Substitutions in a nanobody modeled against PaREP6

The starting design is a 117-residue nanobody set against a mostly helical surface of PaREP6, from the TACK group. Nothing here has been made or assayed: all structures and binding effects are computed.

Target: MEKWKKLEEEAREIRRSEADWNFIESQPPKIRAALKFYVETGDLYVASRIADMSIEEFNDLRKRAGIPNVC

Starting design: QVQLQESGGGLVQAGGSLRLSCKASGIIDSIILMTWYRQAPGKERELVALIDDKGRSNTVDSVKGRFTISRDNVQNTVYLEMNNLKPEDTAVYYCNAFSHVGRRDYWGQGTQVTVSS

Numbering is sequential along each chain, not by antibody convention. In CDR1, I32 rests on target Y45 and L33 on target I50. In CDR2, L50 covers target F37 and I50, while D52 touches target F37 near the like-charged target D43. Binder R56 lies across target F37, T41 and D43, salt-bridging the last, and binder N58 hydrogen-bonds to the target A33 backbone. F98 in CDR3 leans on target R49. Framework L47 meets target K30, and framework D61 pairs with target R32 and K36, close to the acidic target E25. All substitutions are in the binder.

Design 1. Should L33N/L50R/F98L be adopted, the target is predicted to be held far more weakly. No reliable pose emerges. Binder L33 and L50 both cover target I50, so an amide and a charge probably suit this nonpolar patch poorly, though their effects cannot be separated from that of F98L.

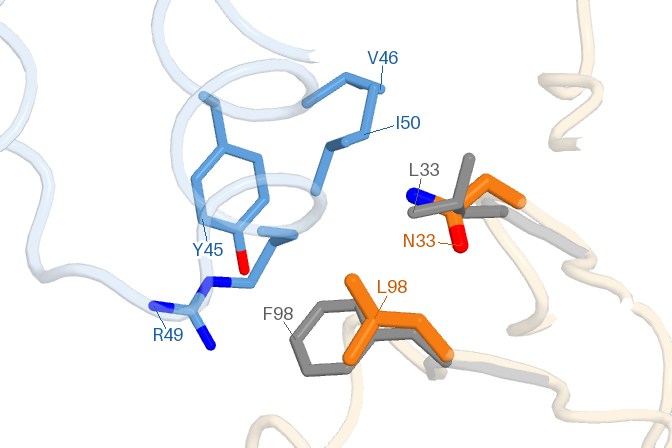
F98L/L33N overlaid on the earlier pose near target Y45, R49 and I50, with old side chains gray, new ones orange and target residues blue. The close-ups each come from a single predicted structure, whose polar contacts are dashed; the discussion ignores those that don't recur across predictions.

Design 2. With R56F/F98Y, predicted binding drops steeply, and the binder's placement becomes uncertain. Phenylalanine cannot keep the salt bridge to target D43, a plausible cost. Tyrosine also adds a hydroxyl to the ring beside target R49.

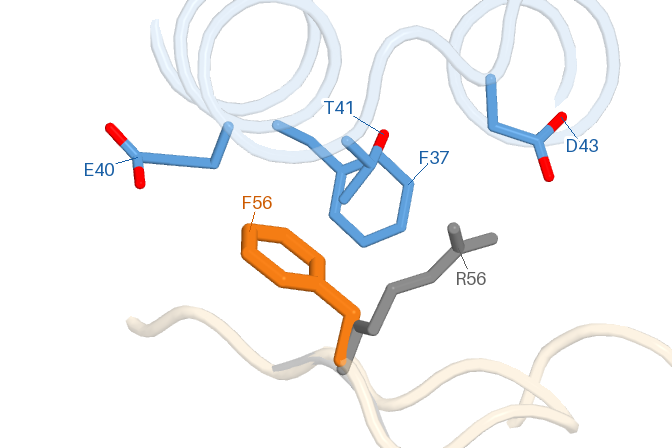
R56F overlaid on the earlier pose near target F37, T41 and D43.

Design 3. Bearing L33I/L50I/D52I, the binder is expected to bind much less strongly. No dependable complex is found, although all three new side chains are hydrophobic. Isoleucine branches closer to the backbone than leucine, so shape may matter against target F37 and I50.

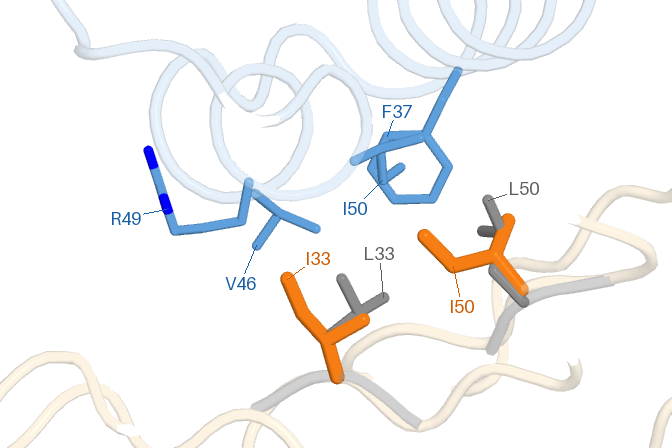
L33I/L50I overlaid on the earlier pose near target F37 and I50.

Design 4. When I32M/L33I is modeled, the complex is greatly destabilized. Both CDR1 residues facing target Y45 and I50 stay nonpolar, yet the pose is unresolved. L33I recurs from design 3, which casts suspicion on it without isolating it.

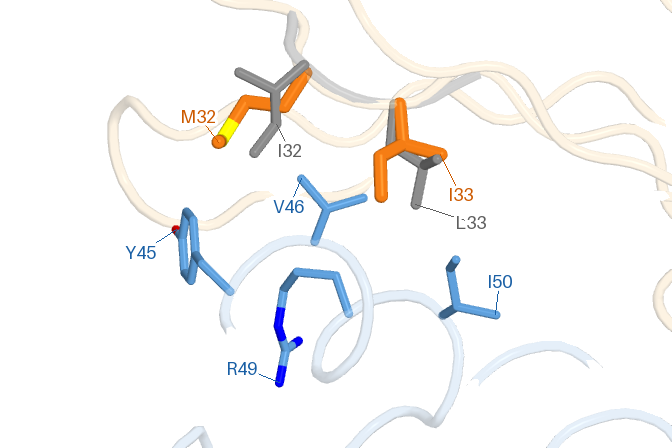
L33I/I32M overlaid on the earlier pose near target Y45 and I50.

Design 5. With L33T/F98T installed, the nanobody is predicted to be a far inferior binder, with no well-defined pose. The small, polar threonines probably cover less of target I50 and R49. The starting design remains the running best.

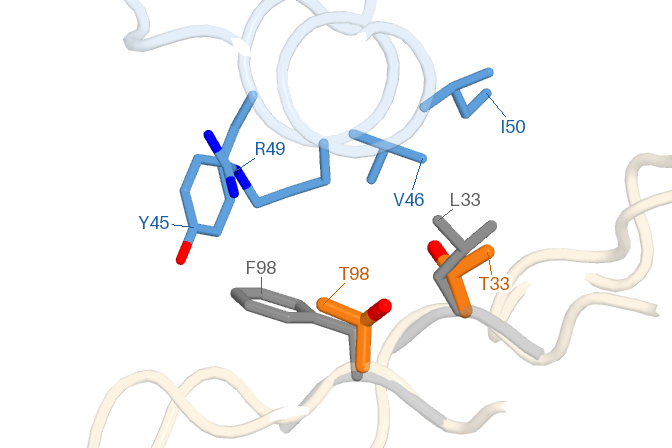
F98T/L33T overlaid on the earlier pose near target R49 and I50.

Design 6. Should D53Q/R103N be adopted, a tighter hold on the target is predicted. Binder position 53, in CDR2, has no lasting contact before or after, and position 103, in CDR3, only grazes target Y45 either way. The contacts do not explain the gain. This becomes the running best.

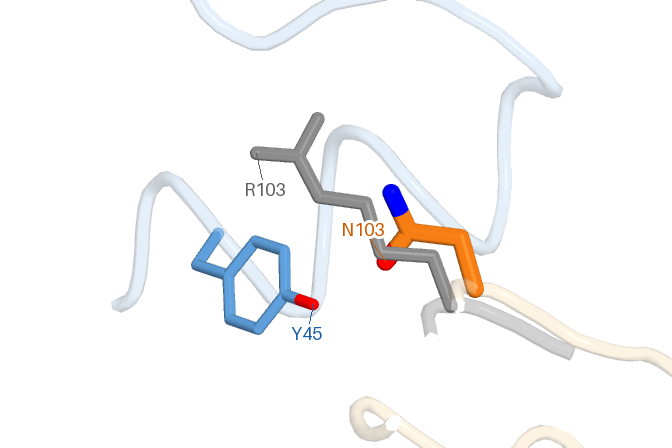
R103N beside target Y45.

Design 7. Computed binding with D29F/F98L goes down sharply, leaving no trustworthy pose. Binder D29, in CDR1, has no regular target contact to lose, while leucine replaces the ring against target R49 with a smaller nonpolar group. Which change matters is unclear.

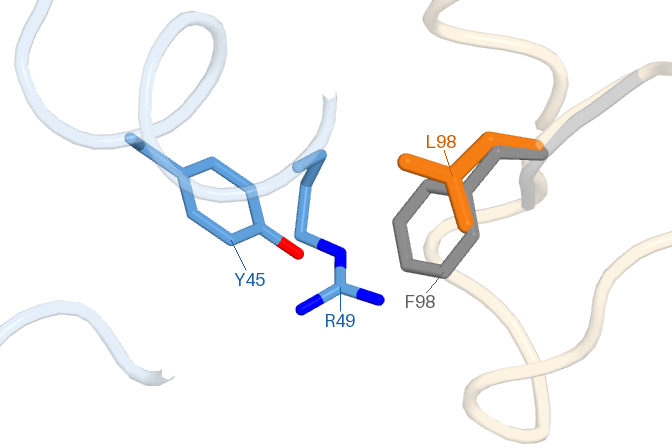
F98L overlaid on the earlier pose near target Y45 and R49.

Design 8. Bearing D29F/I32L/H100D, the binder is predicted to bind far less strongly and cannot be placed with confidence. Binder I32 and H100 both rest on target Y45 in the running best. Aspartate may be a poor partner for that ring, being short and costly to strip of water.

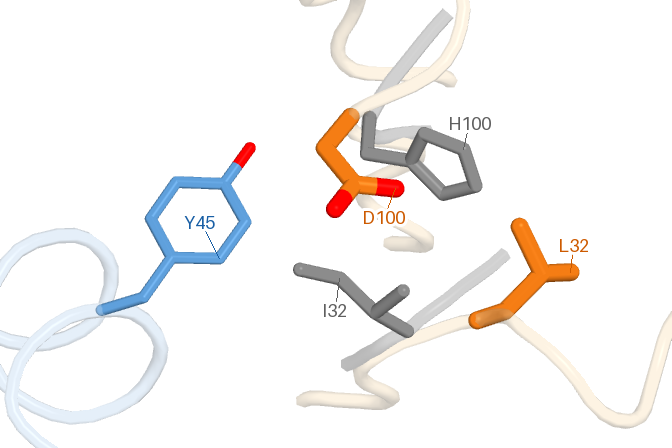
H100D/I32L overlaid on the earlier pose near target Y45.

Design 9. When N58Y/F98L/H100L is modeled, the complex is stabilized. Binder Y58 trades a backbone hydrogen bond for packing against target A33 and K36, whose methyl group and long aliphatic stem plausibly suit a ring. Binder L98 and L100 keep the contacts with target R49 and Y45, respectively. Binder I32 now reaches target R49 as binder L33 leaves it, and binder L47 and D61 release target K30 and R32. F98L also appears in designs 1 and 7, so its effect seems to depend on its companions. All three substitutions enter the running best.

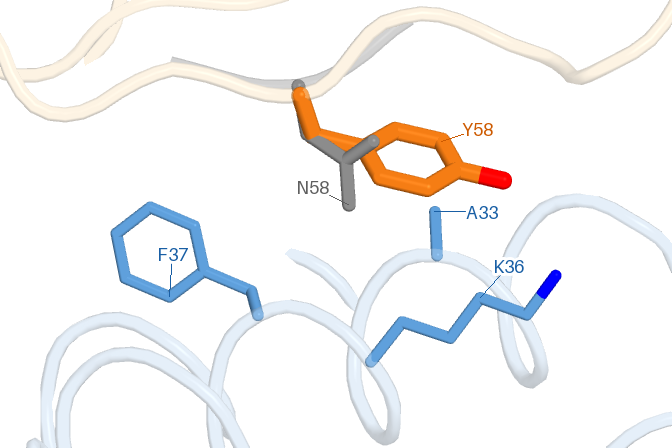
N58Y beside target A33, K36 and F37.

Design 10. With I32V/L98M installed, the model gives an inferior binder. Valine, one carbon shorter, only brushes target Y45 and R49. Methionine stays against target R49, and binder S99 gains a backbone hydrogen bond to it. The thinner CDR1 packing may contribute, but neither substitution is isolated.

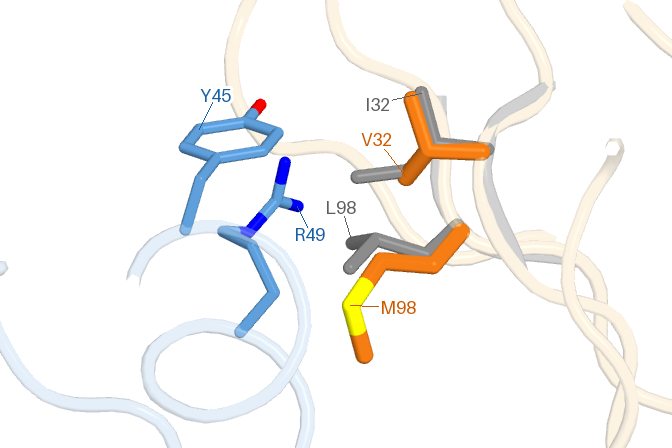
I32V/L98M beside target Y45 and R49.

Design 11. Should L33I/Y58R be adopted, the predicted hold becomes far weaker, and no convincing pose remains. Arginine replaces the ring on target A33 and K36 with a positive charge that the lysine may repel. Binder L33 is also altered again at target I50.

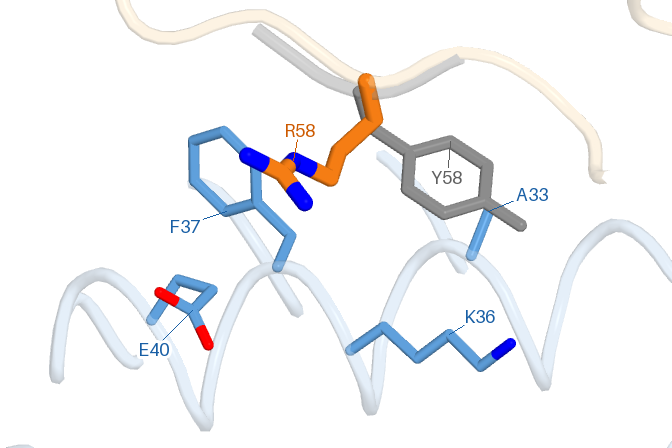
Y58R overlaid on the earlier pose near target A33 and K36.

Design 12. With L33K/Y58I, predicted binding falls heavily and the arrangement is uncertain. Lysine brings a charge to the nonpolar target I50, while isoleucine lacks tyrosine's broad face for target A33 and K36. Either could be responsible.

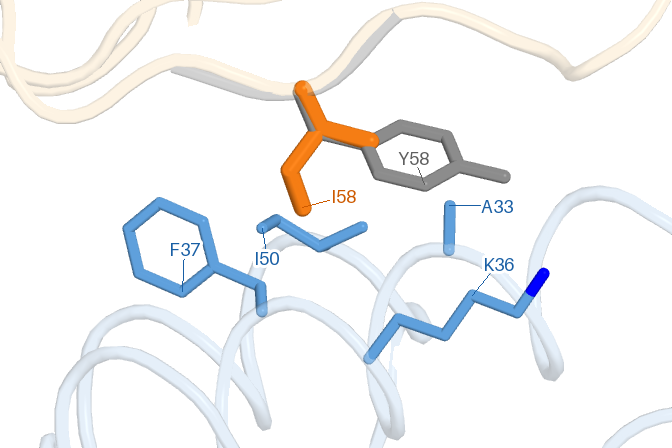
Y58I overlaid on the earlier pose near target A33, K36 and F37.

Design 13. Bearing L33G/L98S, the binder is computed to bind much less strongly, without a settled pose. Glycine and serine remove most of the hydrocarbon that meets target I50 and R49, probably leaving gaps.

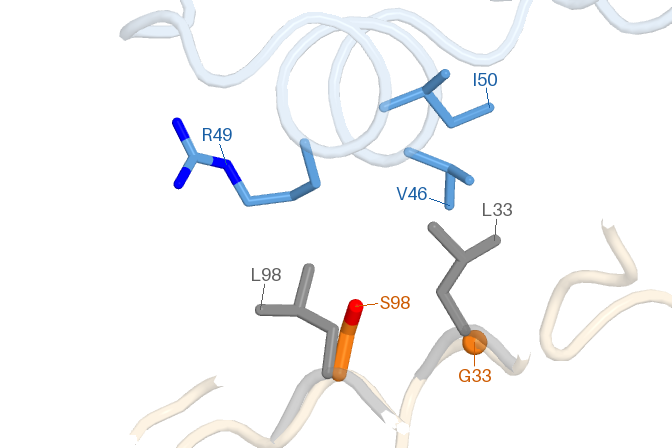
L98S/L33G overlaid on the earlier pose near target R49 and I50.

Design 14. When D52I/L98N is modeled, the complex is strongly destabilized. The binder shifts, and its I52 leaves target F37 to skim target V46. Binder N98 still lies against target R49 and hydrogen-bonds to it and to target D52. Binder L33, E44 and Y58 gain contacts with target R49, R32 and F37, respectively. However, binder R56 loses its packing on target F37, T41 and D43, which may outweigh these additions.

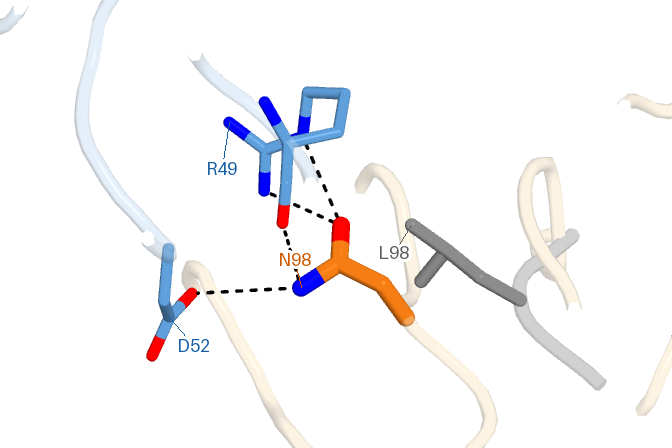
L98N beside target R49 and D52.

Design 15. With D29F/I32L installed, the nanobody is predicted to be a superior binder. Position 29 still has no persistent contact, and binder L32 gives up the packing on target Y45 and R49. CDR3 appears to take over: binder S99 forms a backbone hydrogen bond with target R49, while binder L100 exchanges packing on target Y45 for a backbone hydrogen bond to it and packs against target R49. The benefit is therefore probably indirect. The same pair accompanies H100D in design 8, suggesting that H100D or the earlier background accounts for that loss. Both substitutions join the running best.

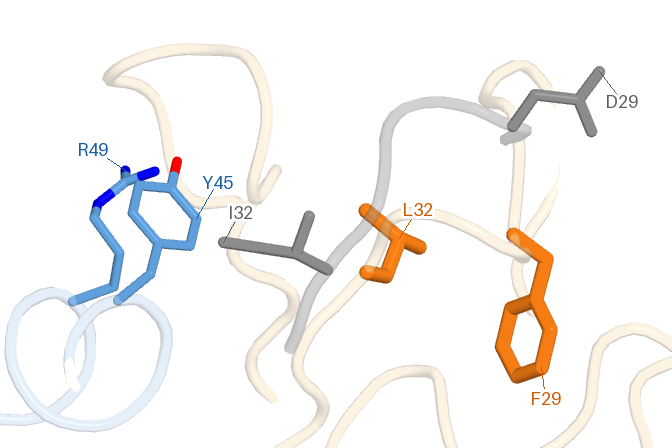
I32L/D29F with target Y45 and R49.

Design 16. Should R56K/N103V be adopted, a far weaker hold is expected, with the pose in doubt. Lysine keeps the charge but lacks the flat guanidinium group, which may be needed to cover target F37 and T41 while pairing with target D43. Binder N103 makes only glancing contact with target R49, though valine could disturb its loop.

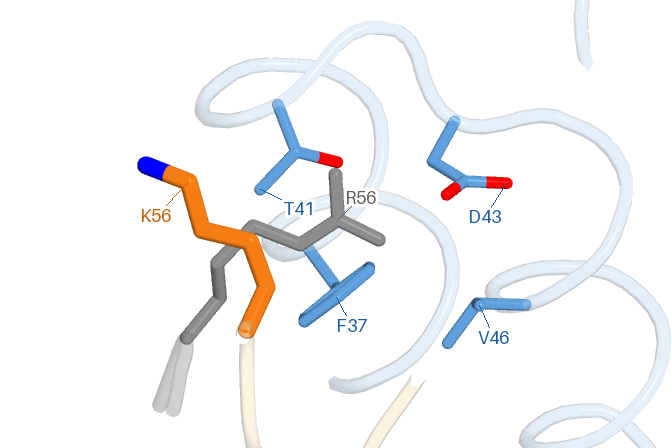
R56K beside target F37, T41 and D43.

Design 17. Predicted binding with D52F/Y58Q/S99W goes down greatly, and no credible pose results. Phenylalanine may crowd target F37 and V46, and glutamine removes the ring from target A33 and K36. Tryptophan could distort the CDR3 backbone that bonds to target R49.

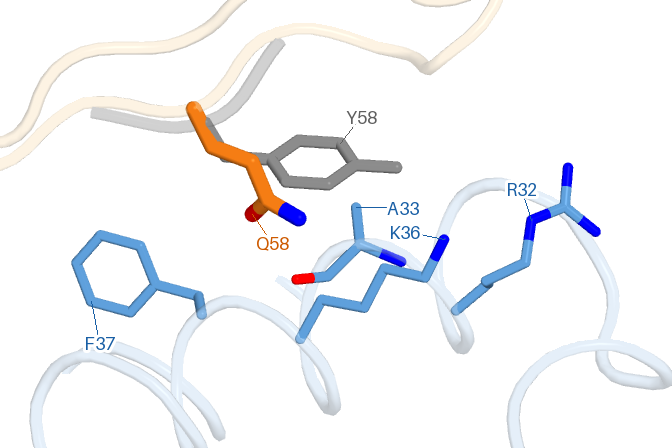
Y58Q overlaid on the earlier pose near target A33, K36 and F37.

The best overall is design 15, carrying D29F/I32L/D53Q/N58Y/F98L/H100L/R103N. It has a confidently modeled interface and is predicted to bind far better than the starting design.

Final design: QVQLQESGGGLVQAGGSLRLSCKASGIIFSILLMTWYRQAPGKERELVALIDQKGRSYTVDSVKGRFTISRDNVQNTVYLEMNNLKPEDTAVYYCNALSLVGNRDYWGQGTQVTVSS

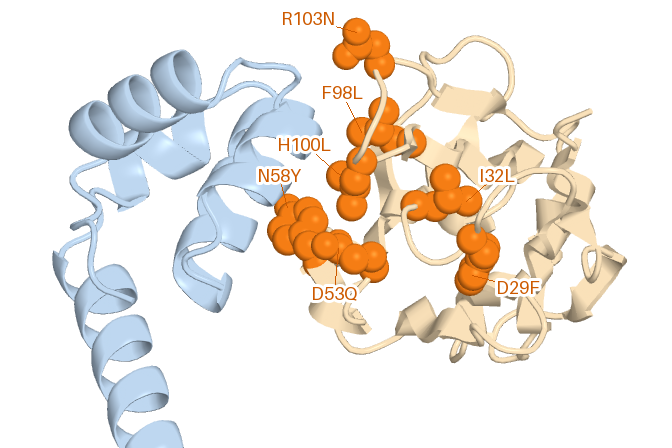
The final complex, with the target pale blue, the binder pale orange and side chains that differ from the start as orange spheres.

The predictions favor leucines at binder positions 33 and 50 to cover the hydrophobic target F37 and I50, with the compact binder D52 against target F37 and V46. They favor arginine at binder position 56, which combines packing with a salt bridge to target D43, and tyrosine at 58 over target A33 and K36, with binder D61 pairing with that lysine. Target R49 is best served by nonpolar packing from binder L98 and L100 and by backbone hydrogen bonds involving binder S99, L100 and G102. L100 also bonds to target Y45.

The changes to avoid are replacing binder L33, L50, D52 or R56, even conservatively, removing the ring from binder Y58, and placing small polar residues at binder position 98. Every design making such a change fares far worse in prediction. Because no substitution is modeled alone, these preferences are inferences from combinations and may shift with the surrounding sequence.